# Fitting a minibinder to a cyclic nucleotide-binding domain-containing protein

The surface covered by this 66-residue minibinder was a largely hydrophobic helical face and a neighbouring loop on a cyclic nucleotide-binding domain-containing protein from Fusobacteriaceae. The binder lay against it mainly through its first and third helices.

Target sequence: MNMIFLNKNDRHYLDGKFYIIKKGKIISRDILENGKILTYENYLTSGEIIGNFFSFLTLKDIYIPDIDIEVEALEDDTVLEEFNFNSNILTDDNFISKIITHLAKKTLIKFFYQLYDTQGYILSILKLYNNDTGFISKKEINYENFNISKSQFYLVLSKLKKEKYILDDSDGIYLNLKKIDTYLSSL

Starting binder: SDSPLEELLDVVARILKRQGDESKLRELEFQAQKLDDAIERLKTGSSEEAIPELFDAYYRITMLVN

The predicted pose of the binder on its target:
């Protein structure tokens, strides 16, 4: 079966396969063995490849925790096509750079949890989601992606707003990156 | 900093410094150099050997804190 068709809010488990987005937009969630959910991007759109890139490490007889990936379509008429790797794509330095970046982001979240207090952890994740503008849209702020309780997440977020690490806007939040970097460097 | 990979190396270094493990910090420096060398070889088009070296160095770096 080569194509998957999704309407807005439809969900699909990748079941160990890779897909390329032909049309539409999705959000991709990693579901770890302990039930924790991680995400790394606002959304993914046509031309992008989704799948468990940690599987490349498994090819070297390396133990990697089992990871399920669930995608959610953000638009009607979202189309995914099963993607099969070949030797030509695996020698493309641009593609390999994307794999390493993807793996590094996932590994960083694990280590932020180990390295920082709750405030530092949340700020680090927000900073990682922030592309270039210091802005994170309301759609991208989901307490589940921070692997903490809803009440704890919003309590800390309220404190961050009060202390001017972040500023509310109608569509999301703005990060005070200089203040955040100073705090993180002090830990 | 500029990239998630660079930030990962910094975070690993900070964890290892907290542990006080000088042997692992020297290993991190060695593996980080191998990673940089492999990335440079990818930029110059010598990808066949560089890719295994890249993933090996990456793996060994992540194992320092596990």
């Amino acid at each position: 079966m080569n194509m998957i068709f999704l309407n807005k809010n439809d969900r699909h488990y990748l079941d160990g396969k890779f897909y390329i987005i032909k049309k539409g937009k999705i959000i991709s969630r990693d579901i770890l063995e302990n039930g924790k959910i991680l995400t790394y991007e606002n959304y993914l759109t046509s031309g992008e490849i989704i799948g468990n890139f940690f599987s490349f490490l498994t090819l070297k007889d390396i133990y990697i925790p089992d990871i399920d990936i669930e995608v959610e379509a953000l638009e009607d008429d979202t189309v995914l096509e099963e993607f099969n790797f070949n030797s030509n794509i695996l020698t493309d330095d641009n593609f390999i750079s994307k794999i390493i970046t993807h793996l590094a982001k996932k590994t960083l979240i694990k280590f932020f949890y180990q390295l920082y207090d709750t405030q530092g952890y949340i700020l680090s994740i927000l900073k990682l989601y922030n592309n270039d503008t210091g802005f994170i849209s309301k759609k991208e702020i989901n307490y589940e992606n921070f692997n903490i309780s809803k009440s704890q997440f919003y309590l800390v977020l309220s404190k961050l707003k009060k202390e001017k690490y972040i500023l509310d806007d109608s569509d999301g939040i703005y990060l005070n990156l200089k203040k955040i970097d100073t705090y993180l460097s002090s830990l | 900093s500029d990239s998630p990979l660079e930030e990962l190396l910094d975070v690993v270094a900070r964890i290892l410094k907290r542990q006080g493990d000088e042997s692992k910090l020297r290993e991190l420096e060695f593996q980080a150099q191998k990673l940089d060398d492999a990335i440079e070889r990818l930029k110059t088009g010598s990808s066949e050997e560089a890719i295994p070296e890249l993933f090996d160095a990456y793996y060994r770096i992540t194992m320092l804190v596990n």

Every structure and outcome here came from computation, and none from an assay. Each mutant was built on, and compared with, the best design so far, called the incumbent.

## 1. Binder positions 14 and 52

The first mutant had glutamine in place of Arg14 and alanine in place of Pro52. Arg14 had rested on the target's Leu115 and hydrogen-bonded to its Tyr116 and the backbone of its Leu184 and Leu187. Pro52 had no stable contact.

Versus the incumbent, the pair was predicted to bind worse, and no reliable complex emerged. Glutamine may have been too short for arginine's hydrogen bonds, but losing the proline could also have been responsible.

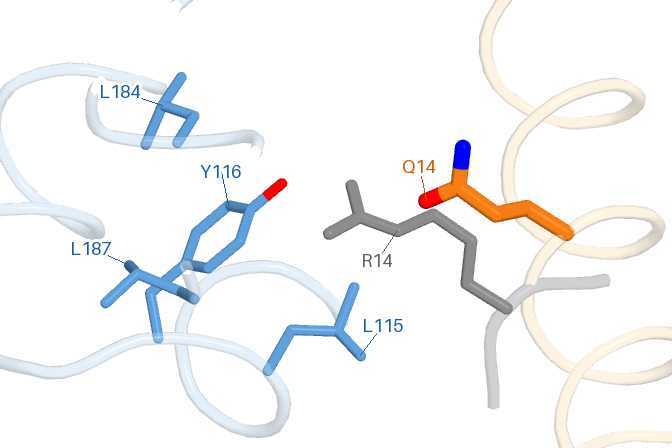
Glutamine in place of Arg14 near the target's Leu115, Tyr116, Leu184 and Leu187, with the old side chain gray, the new one orange and target residues blue. Here and below, any dashes link polar atoms that lie close in one sampled model; the description keeps to bonds found in a majority of the models.

## 2. Binder positions 59 and 62

In the third helix, leucine went in place of Tyr59 and isoleucine in place of Thr62. The tyrosine had touched the target's Ile62, and the threonine its Thr107.

With these mutations, predicted binding came out stronger, and the mutant became the incumbent. The new leucine met the target's Leu57 and Leu59, while the isoleucine stayed on Thr107. The binder's Phe55 and Tyr58 also reached the target's Phe56 and Leu57, respectively. Less polar side chains probably suited this greasy patch, though neither mutation was tested alone.

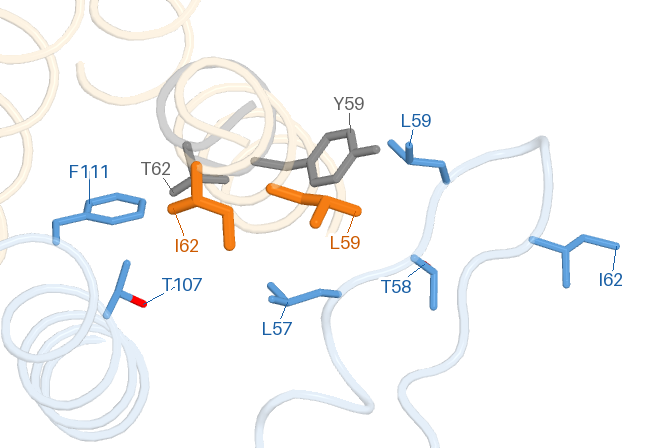
Leucine in place of Tyr59 and isoleucine in place of Thr62, beside the target's Leu57, Leu59, Ile62 and Thr107.

## 3. Binder position 55

This mutant carried leucine in place of Phe55, whose ring had sat among the target's Phe56, Leu57, Ile99 and Ile100.

Against the target, leucine made for a far worse predicted binder, with no dependable placement. It preserved the hydrophobic character but probably could not fill the space of the ring.

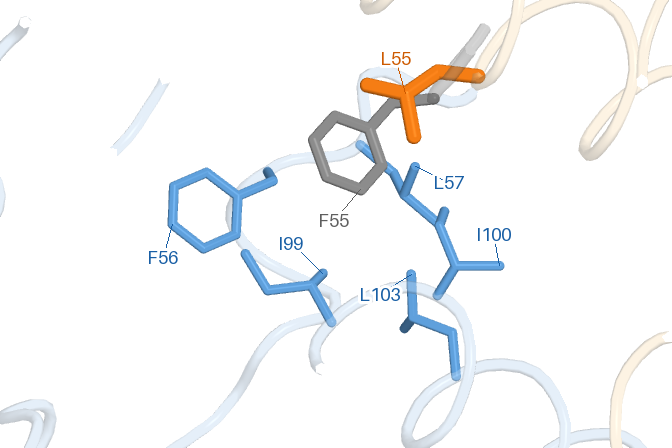
Leucine in place of Phe55, with the target's Phe56, Leu57, Ile99, Ile100 and Leu103.

## 4. Binder position 55

Next came isoleucine in place of Phe55, facing the same hydrophobic cluster.

For this variant, the interface was predicted to bind much more weakly, and its geometry was left uncertain. Isoleucine is leucine's size but branches closer to the backbone, so their shared result suggested that volume or a flat aromatic shape mattered.

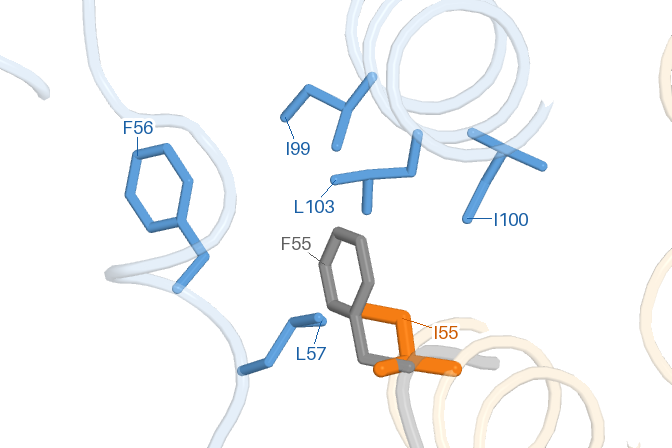
Isoleucine in place of Phe55, with the target's Phe56, Leu57, Ile99, Ile100 and Leu103.

## 5. Binder position 8

Methionine went in place of Leu8, which had nestled from the first helix against the target's Ala104, Thr107, Leu108 and Phe111.

Versus the incumbent, methionine was predicted to bind far worse and gave no trustworthy arrangement. The site seemed to need leucine's compact, branched shape, which a longer and more flexible chain could not supply.

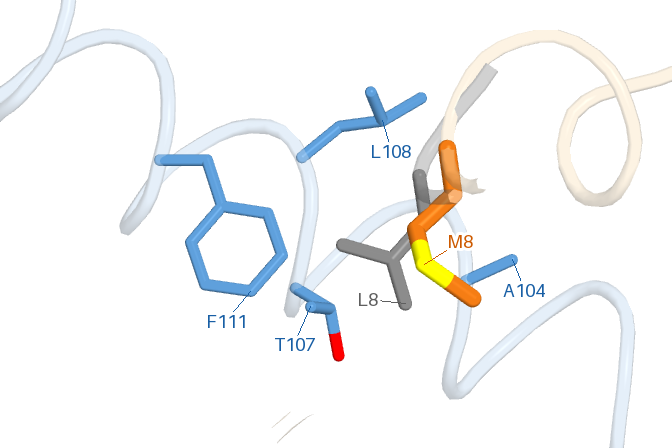
Methionine in place of Leu8, near the target's Ala104, Thr107, Leu108 and Phe111.

## 6. Binder positions 5 and 42

This mutant combined tyrosine in place of Leu5 with serine in place of Leu42. Leu5 had leaned on the target's Ile100, while Leu42, in the second helix, had only grazed its Ile96.

With both mutations, computed binding came out much weaker, and the binder found no definite position. Tyrosine may have crowded Ile100, or serine may have loosened the binder's own core.

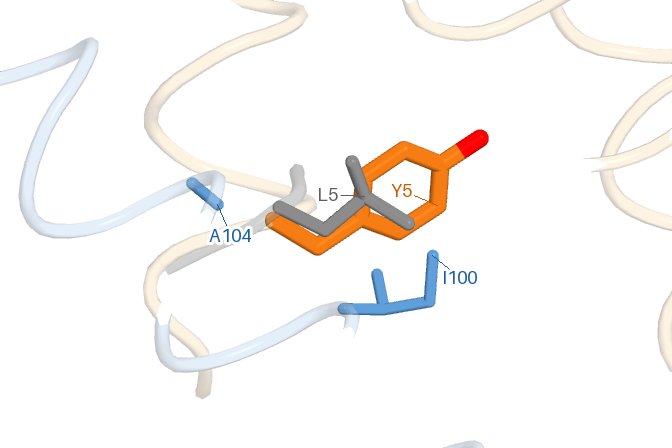
Tyrosine in place of Leu5, beside the target's Ile100 and Ala104.

## 7. Binder position 4

Near the start of the first helix, leucine went in place of Pro4, which had touched the target's Thr101 and Lys105.

Against the target, this made for a better predicted binder, and it became the incumbent. Leu4 kept the contact with Thr101 but not Lys105, so the contacts did not explain the gain. A longer nonpolar side chain may simply have covered this surface better.

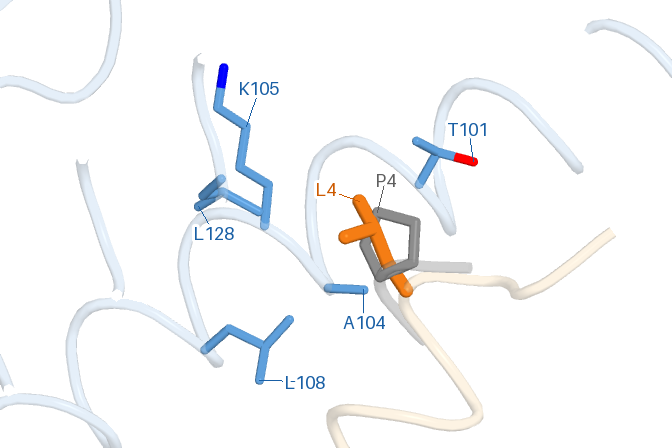
Leucine in place of Pro4, with the target's Thr101, Ala104, Lys105 and Leu108.

## 8. Binder positions 8 and 60

Here arginine went in place of Leu8 and glutamate in place of Arg60. Leu8 had contacted the target's Thr107, Leu108 and Phe111. Arg60 had formed a salt bridge with the target's Asp61 and touched its Ile62.

For this variant, predicted binding at the interface was far worse, with no credible docking. Either mutation could have sufficed: one put a long, charged chain into a hydrophobic site, and the other set a negative charge near an aspartate.

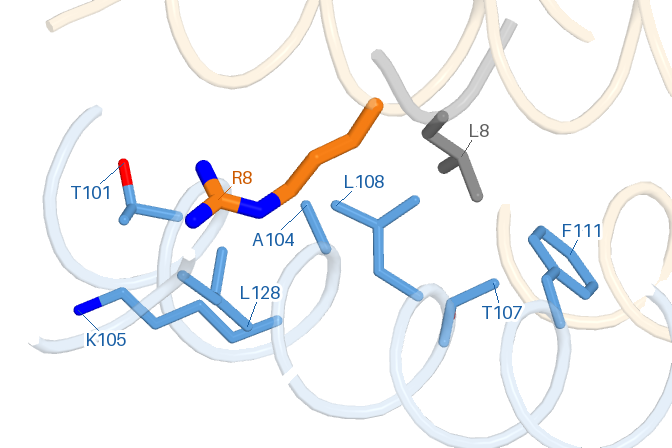
Arginine in place of Leu8, near the target's Ala104, Thr107, Leu108 and Phe111.

## 9. Binder positions 1 and 54

This mutant had glutamine in place of Ser1 and phenylalanine in place of Leu54. Ser1 had lacked a lasting contact, whereas Leu54 had lain against the target's Ile100.

Versus the incumbent, the pair was predicted to bind much worse. Gln1 brushed the target's Ser97 and Thr101, and Phe54 still met Ile100. However, the binder's Phe55 traded the target's Ile96 and Ile100 for Leu103, and its Tyr58 lost a hydrogen bond to the backbone of the target's Ala104. The added ring may have displaced its neighbours.

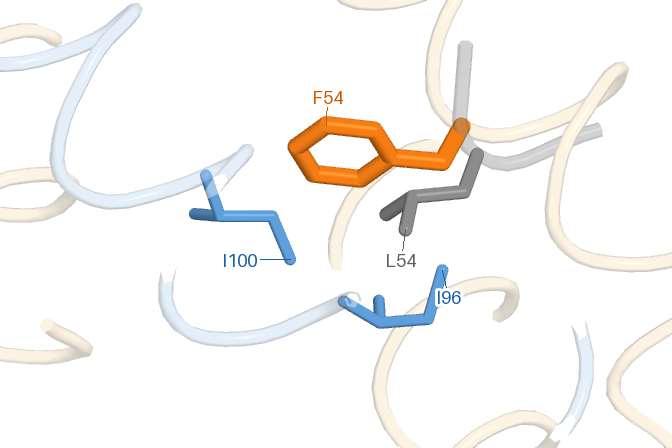
Phenylalanine in place of Leu54, beside the target's Ile96 and Ile100.

## 10. Binder position 46

Proline went in place of Ser46, a residue in the loop before the third helix that had no consistent target contact.

With proline, predicted binding came out weaker than for the incumbent. Pro46 only skimmed the target's Thr91, which offered little explanation. Its rigid ring may have restricted the loop.

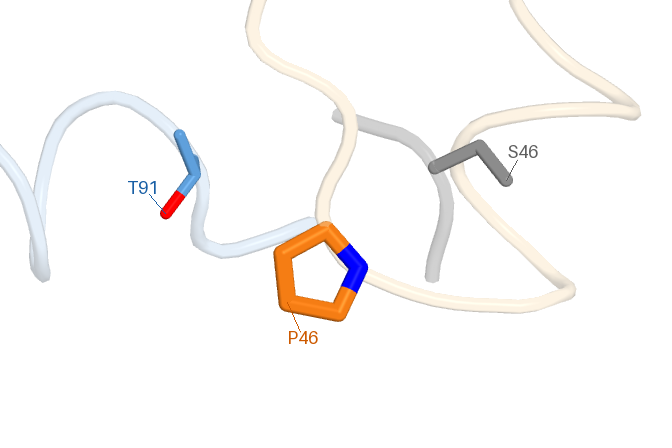
Proline in place of Ser46 near the target's Thr91, with the old binder laid onto the new pose.

## 11. Binder position 52

This mutant carried arginine in place of Pro52, which had made no regular contact with the target.

Against the target, arginine made for a far worse predicted binder that could not be placed with confidence. Contacts did not account for this, but proline may have helped shape the start of the third helix. That would also fit the first mutant, whose loss therefore could not be pinned on Arg14.

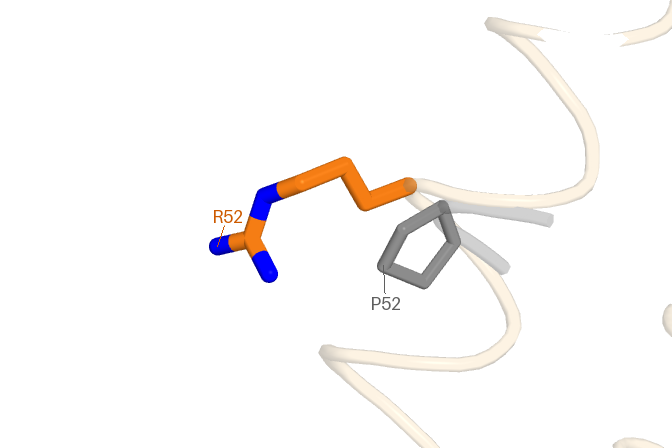
Arginine in place of Pro52, with no target residue close enough to be drawn.

## 12. Binder positions 56 and 62

Leucine went in place of Asp56 and tryptophan in place of the binder's Ile62. These had touched the target's Leu59 and Thr107, respectively.

For this variant, the interface was predicted to bind far more weakly, and no reliable structure resulted. Tryptophan may have been too bulky beside Thr107, although removing the aspartate could also have contributed.

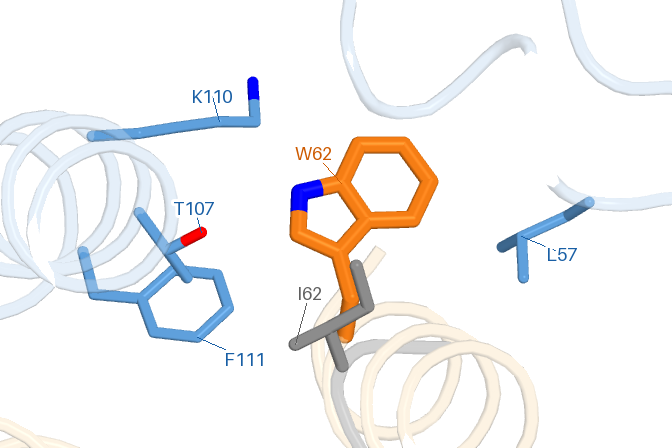
Tryptophan in place of the binder's Ile62, near the target's Leu57, Thr107, Lys110 and Phe111.

## 13. Binder position 54

Phenylalanine in place of Leu54, the binder residue resting on the target's Ile100, was now tried alone.

Versus the incumbent, it was predicted to bind far worse. Phe54 kept that contact, but the binder's Phe55 again lost the target's Ile96 and Ile100. This mutation was thus enough without the glutamine of mutant 9, probably because its bulk unseated the neighbouring ring.

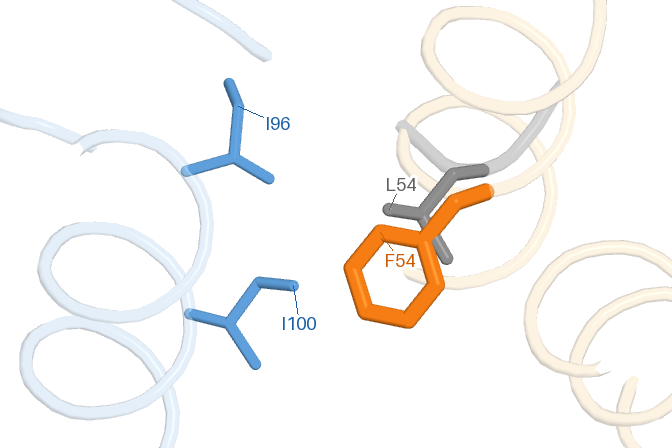
Phenylalanine in place of Leu54, with the target's Ile96 and Ile100.

## 14. Binder position 58

Glutamine went in place of Tyr58. The tyrosine had pressed against the target's Leu57 and Leu103 and hydrogen-bonded to its Thr107 and the backbone of its Leu103 and Ala104.

With glutamine, computed binding came out much weaker, leaving the complex poorly defined. Glutamine can form hydrogen bonds, but it presumably lacked both the reach and the broad nonpolar face of tyrosine.

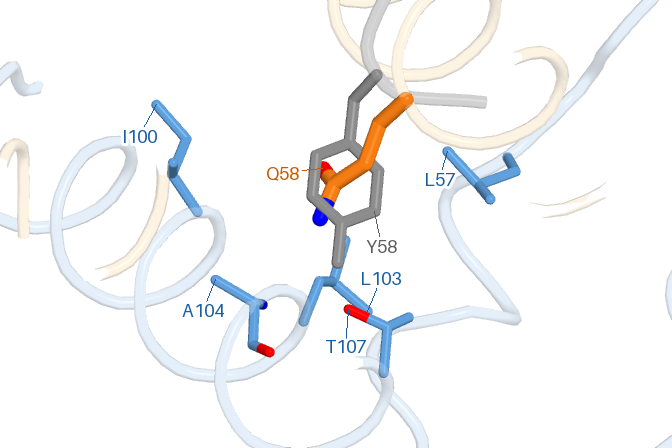
Glutamine in place of Tyr58, near the target's Leu57, Leu103, Ala104 and Thr107.

## 15. Binder position 55

This mutant had valine in place of Phe55, which in the incumbent contacted the target's Phe56, Leu57, Ile96, Ile99 and Ile100.

Against the target, valine made for a much worse predicted binder, without a convincing bound position. Like leucine and isoleucine, it probably left the pocket underfilled.

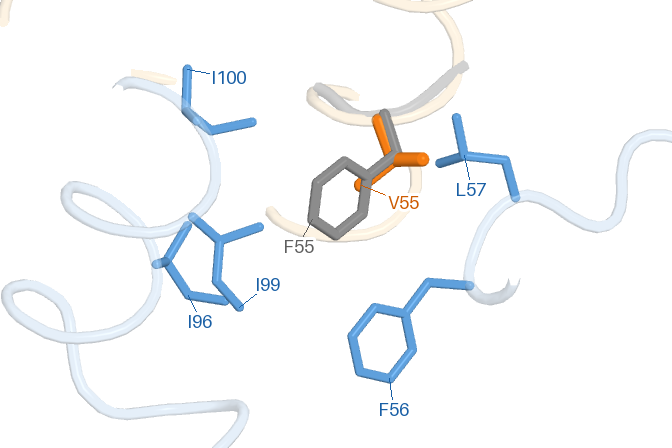
Valine in place of Phe55, with the target's Phe56, Leu57, Ile96, Ile99 and Ile100.

## 16. Binder positions 12 and 22

Alanine went in place of Val12 and proline in place of Glu22. Val12 had touched the target's Phe111, while Glu22, in the second helix, had no persistent contact.

For this variant, the interface was predicted to bind better, and it became the incumbent. Ala12 still met Phe111, Pro22 stayed off the interface, and the binder's Leu4 gained the target's Ala104. Alanine may have let the first helix settle closer, or proline may have steadied the start of the second.

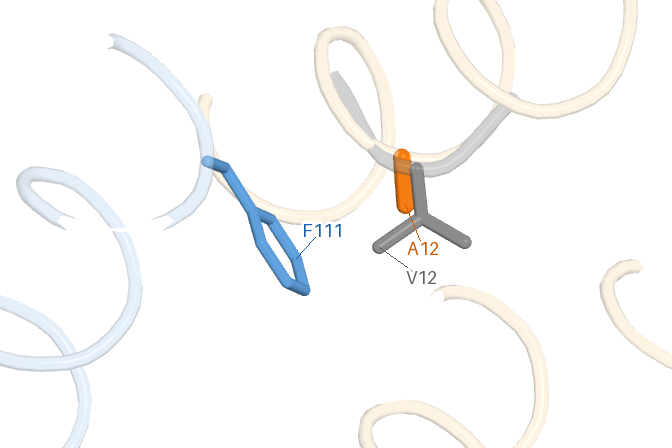
Alanine in place of Val12, beside the target's Phe111.

## 17. Binder positions 5 and 59

This mutant paired histidine in place of Leu5 with isoleucine in place of the binder's Leu59. The former leucine had contacted the target's Ile100, and the latter its Leu57, Leu59 and Ile62.

Versus the incumbent, the pair was predicted to bind far worse. His5 scarcely reached Ile100, while Ile59 kept the old contacts and added the target's Phe54. The binder's Leu42, Ile51 and Phe55 gained the target's Ile96, Leu90 and Leu103, respectively, but Phe55 lost Ile100 and the binder's Tyr58 lost its hydrogen bonds to the target backbone. Either mutation may have shifted the binder, and the added contacts apparently did not compensate.

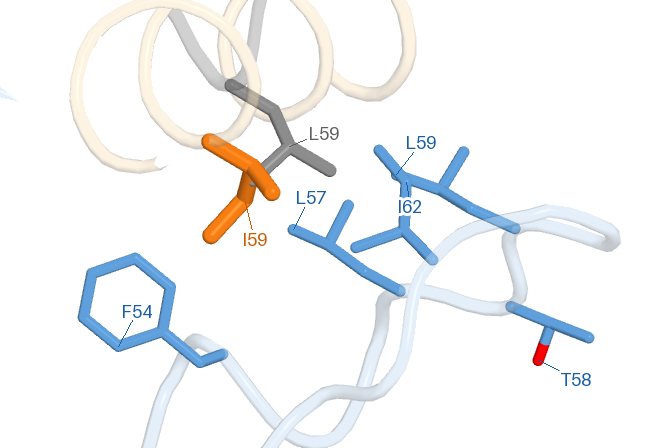
Isoleucine in place of the binder's Leu59, among the target's Phe54, Leu57, Leu59 and Ile62.

## What the target wanted from a binder

The best design was mutant 16, which carried Leu4, Ala12, Pro22, Leu59 and Ile62. It had a confidently modelled interface and was predicted to bind far better than the start.

Final binder: SDSLLEELLDVAARILKRQGDPSKLRELEFQAQKLDDAIERLKTGSSEEAIPELFDAYLRIIMLVN

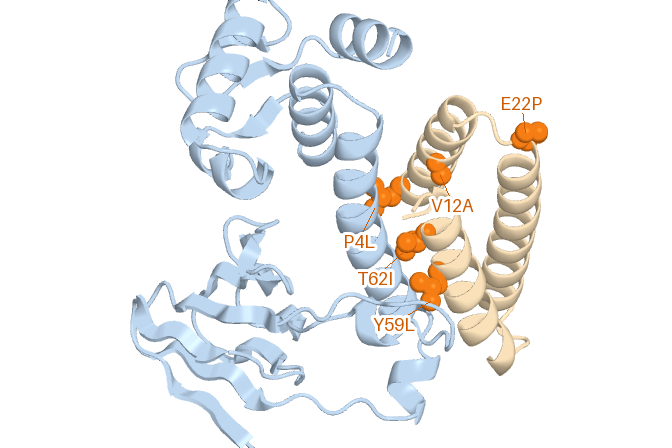
The whole final complex, with the target pale blue, the binder pale orange and the side chains that differ from the start as orange spheres.

The predictions favored a closely fitted hydrophobic interface. Its clearest requirements on the binder were phenylalanine at 55 in the pocket around the target's Phe56 and Ile99, tyrosine at 58 for both packing and hydrogen bonds, leucine at 8 against the target's Leu108 and Phe111, and leucine at 54 on its Ile100.

Around these, they favored leucine at binder position 4 and, on the evidence of paired mutations only, leucines at 5 and 59, isoleucine at 62, alanine at 12 and proline at 22. The binder's Arg14 and Arg18 supplied hydrogen bonds to the target backbone, although neither was tested alone.

The changes to avoid, according to the predictions, were shrinking the binder's rings at 55 and 58, enlarging 54, and putting long, flexible chains at 8. Keeping the binder's Pro52 and Ser46 was also favored, even though neither made steady contact with the target.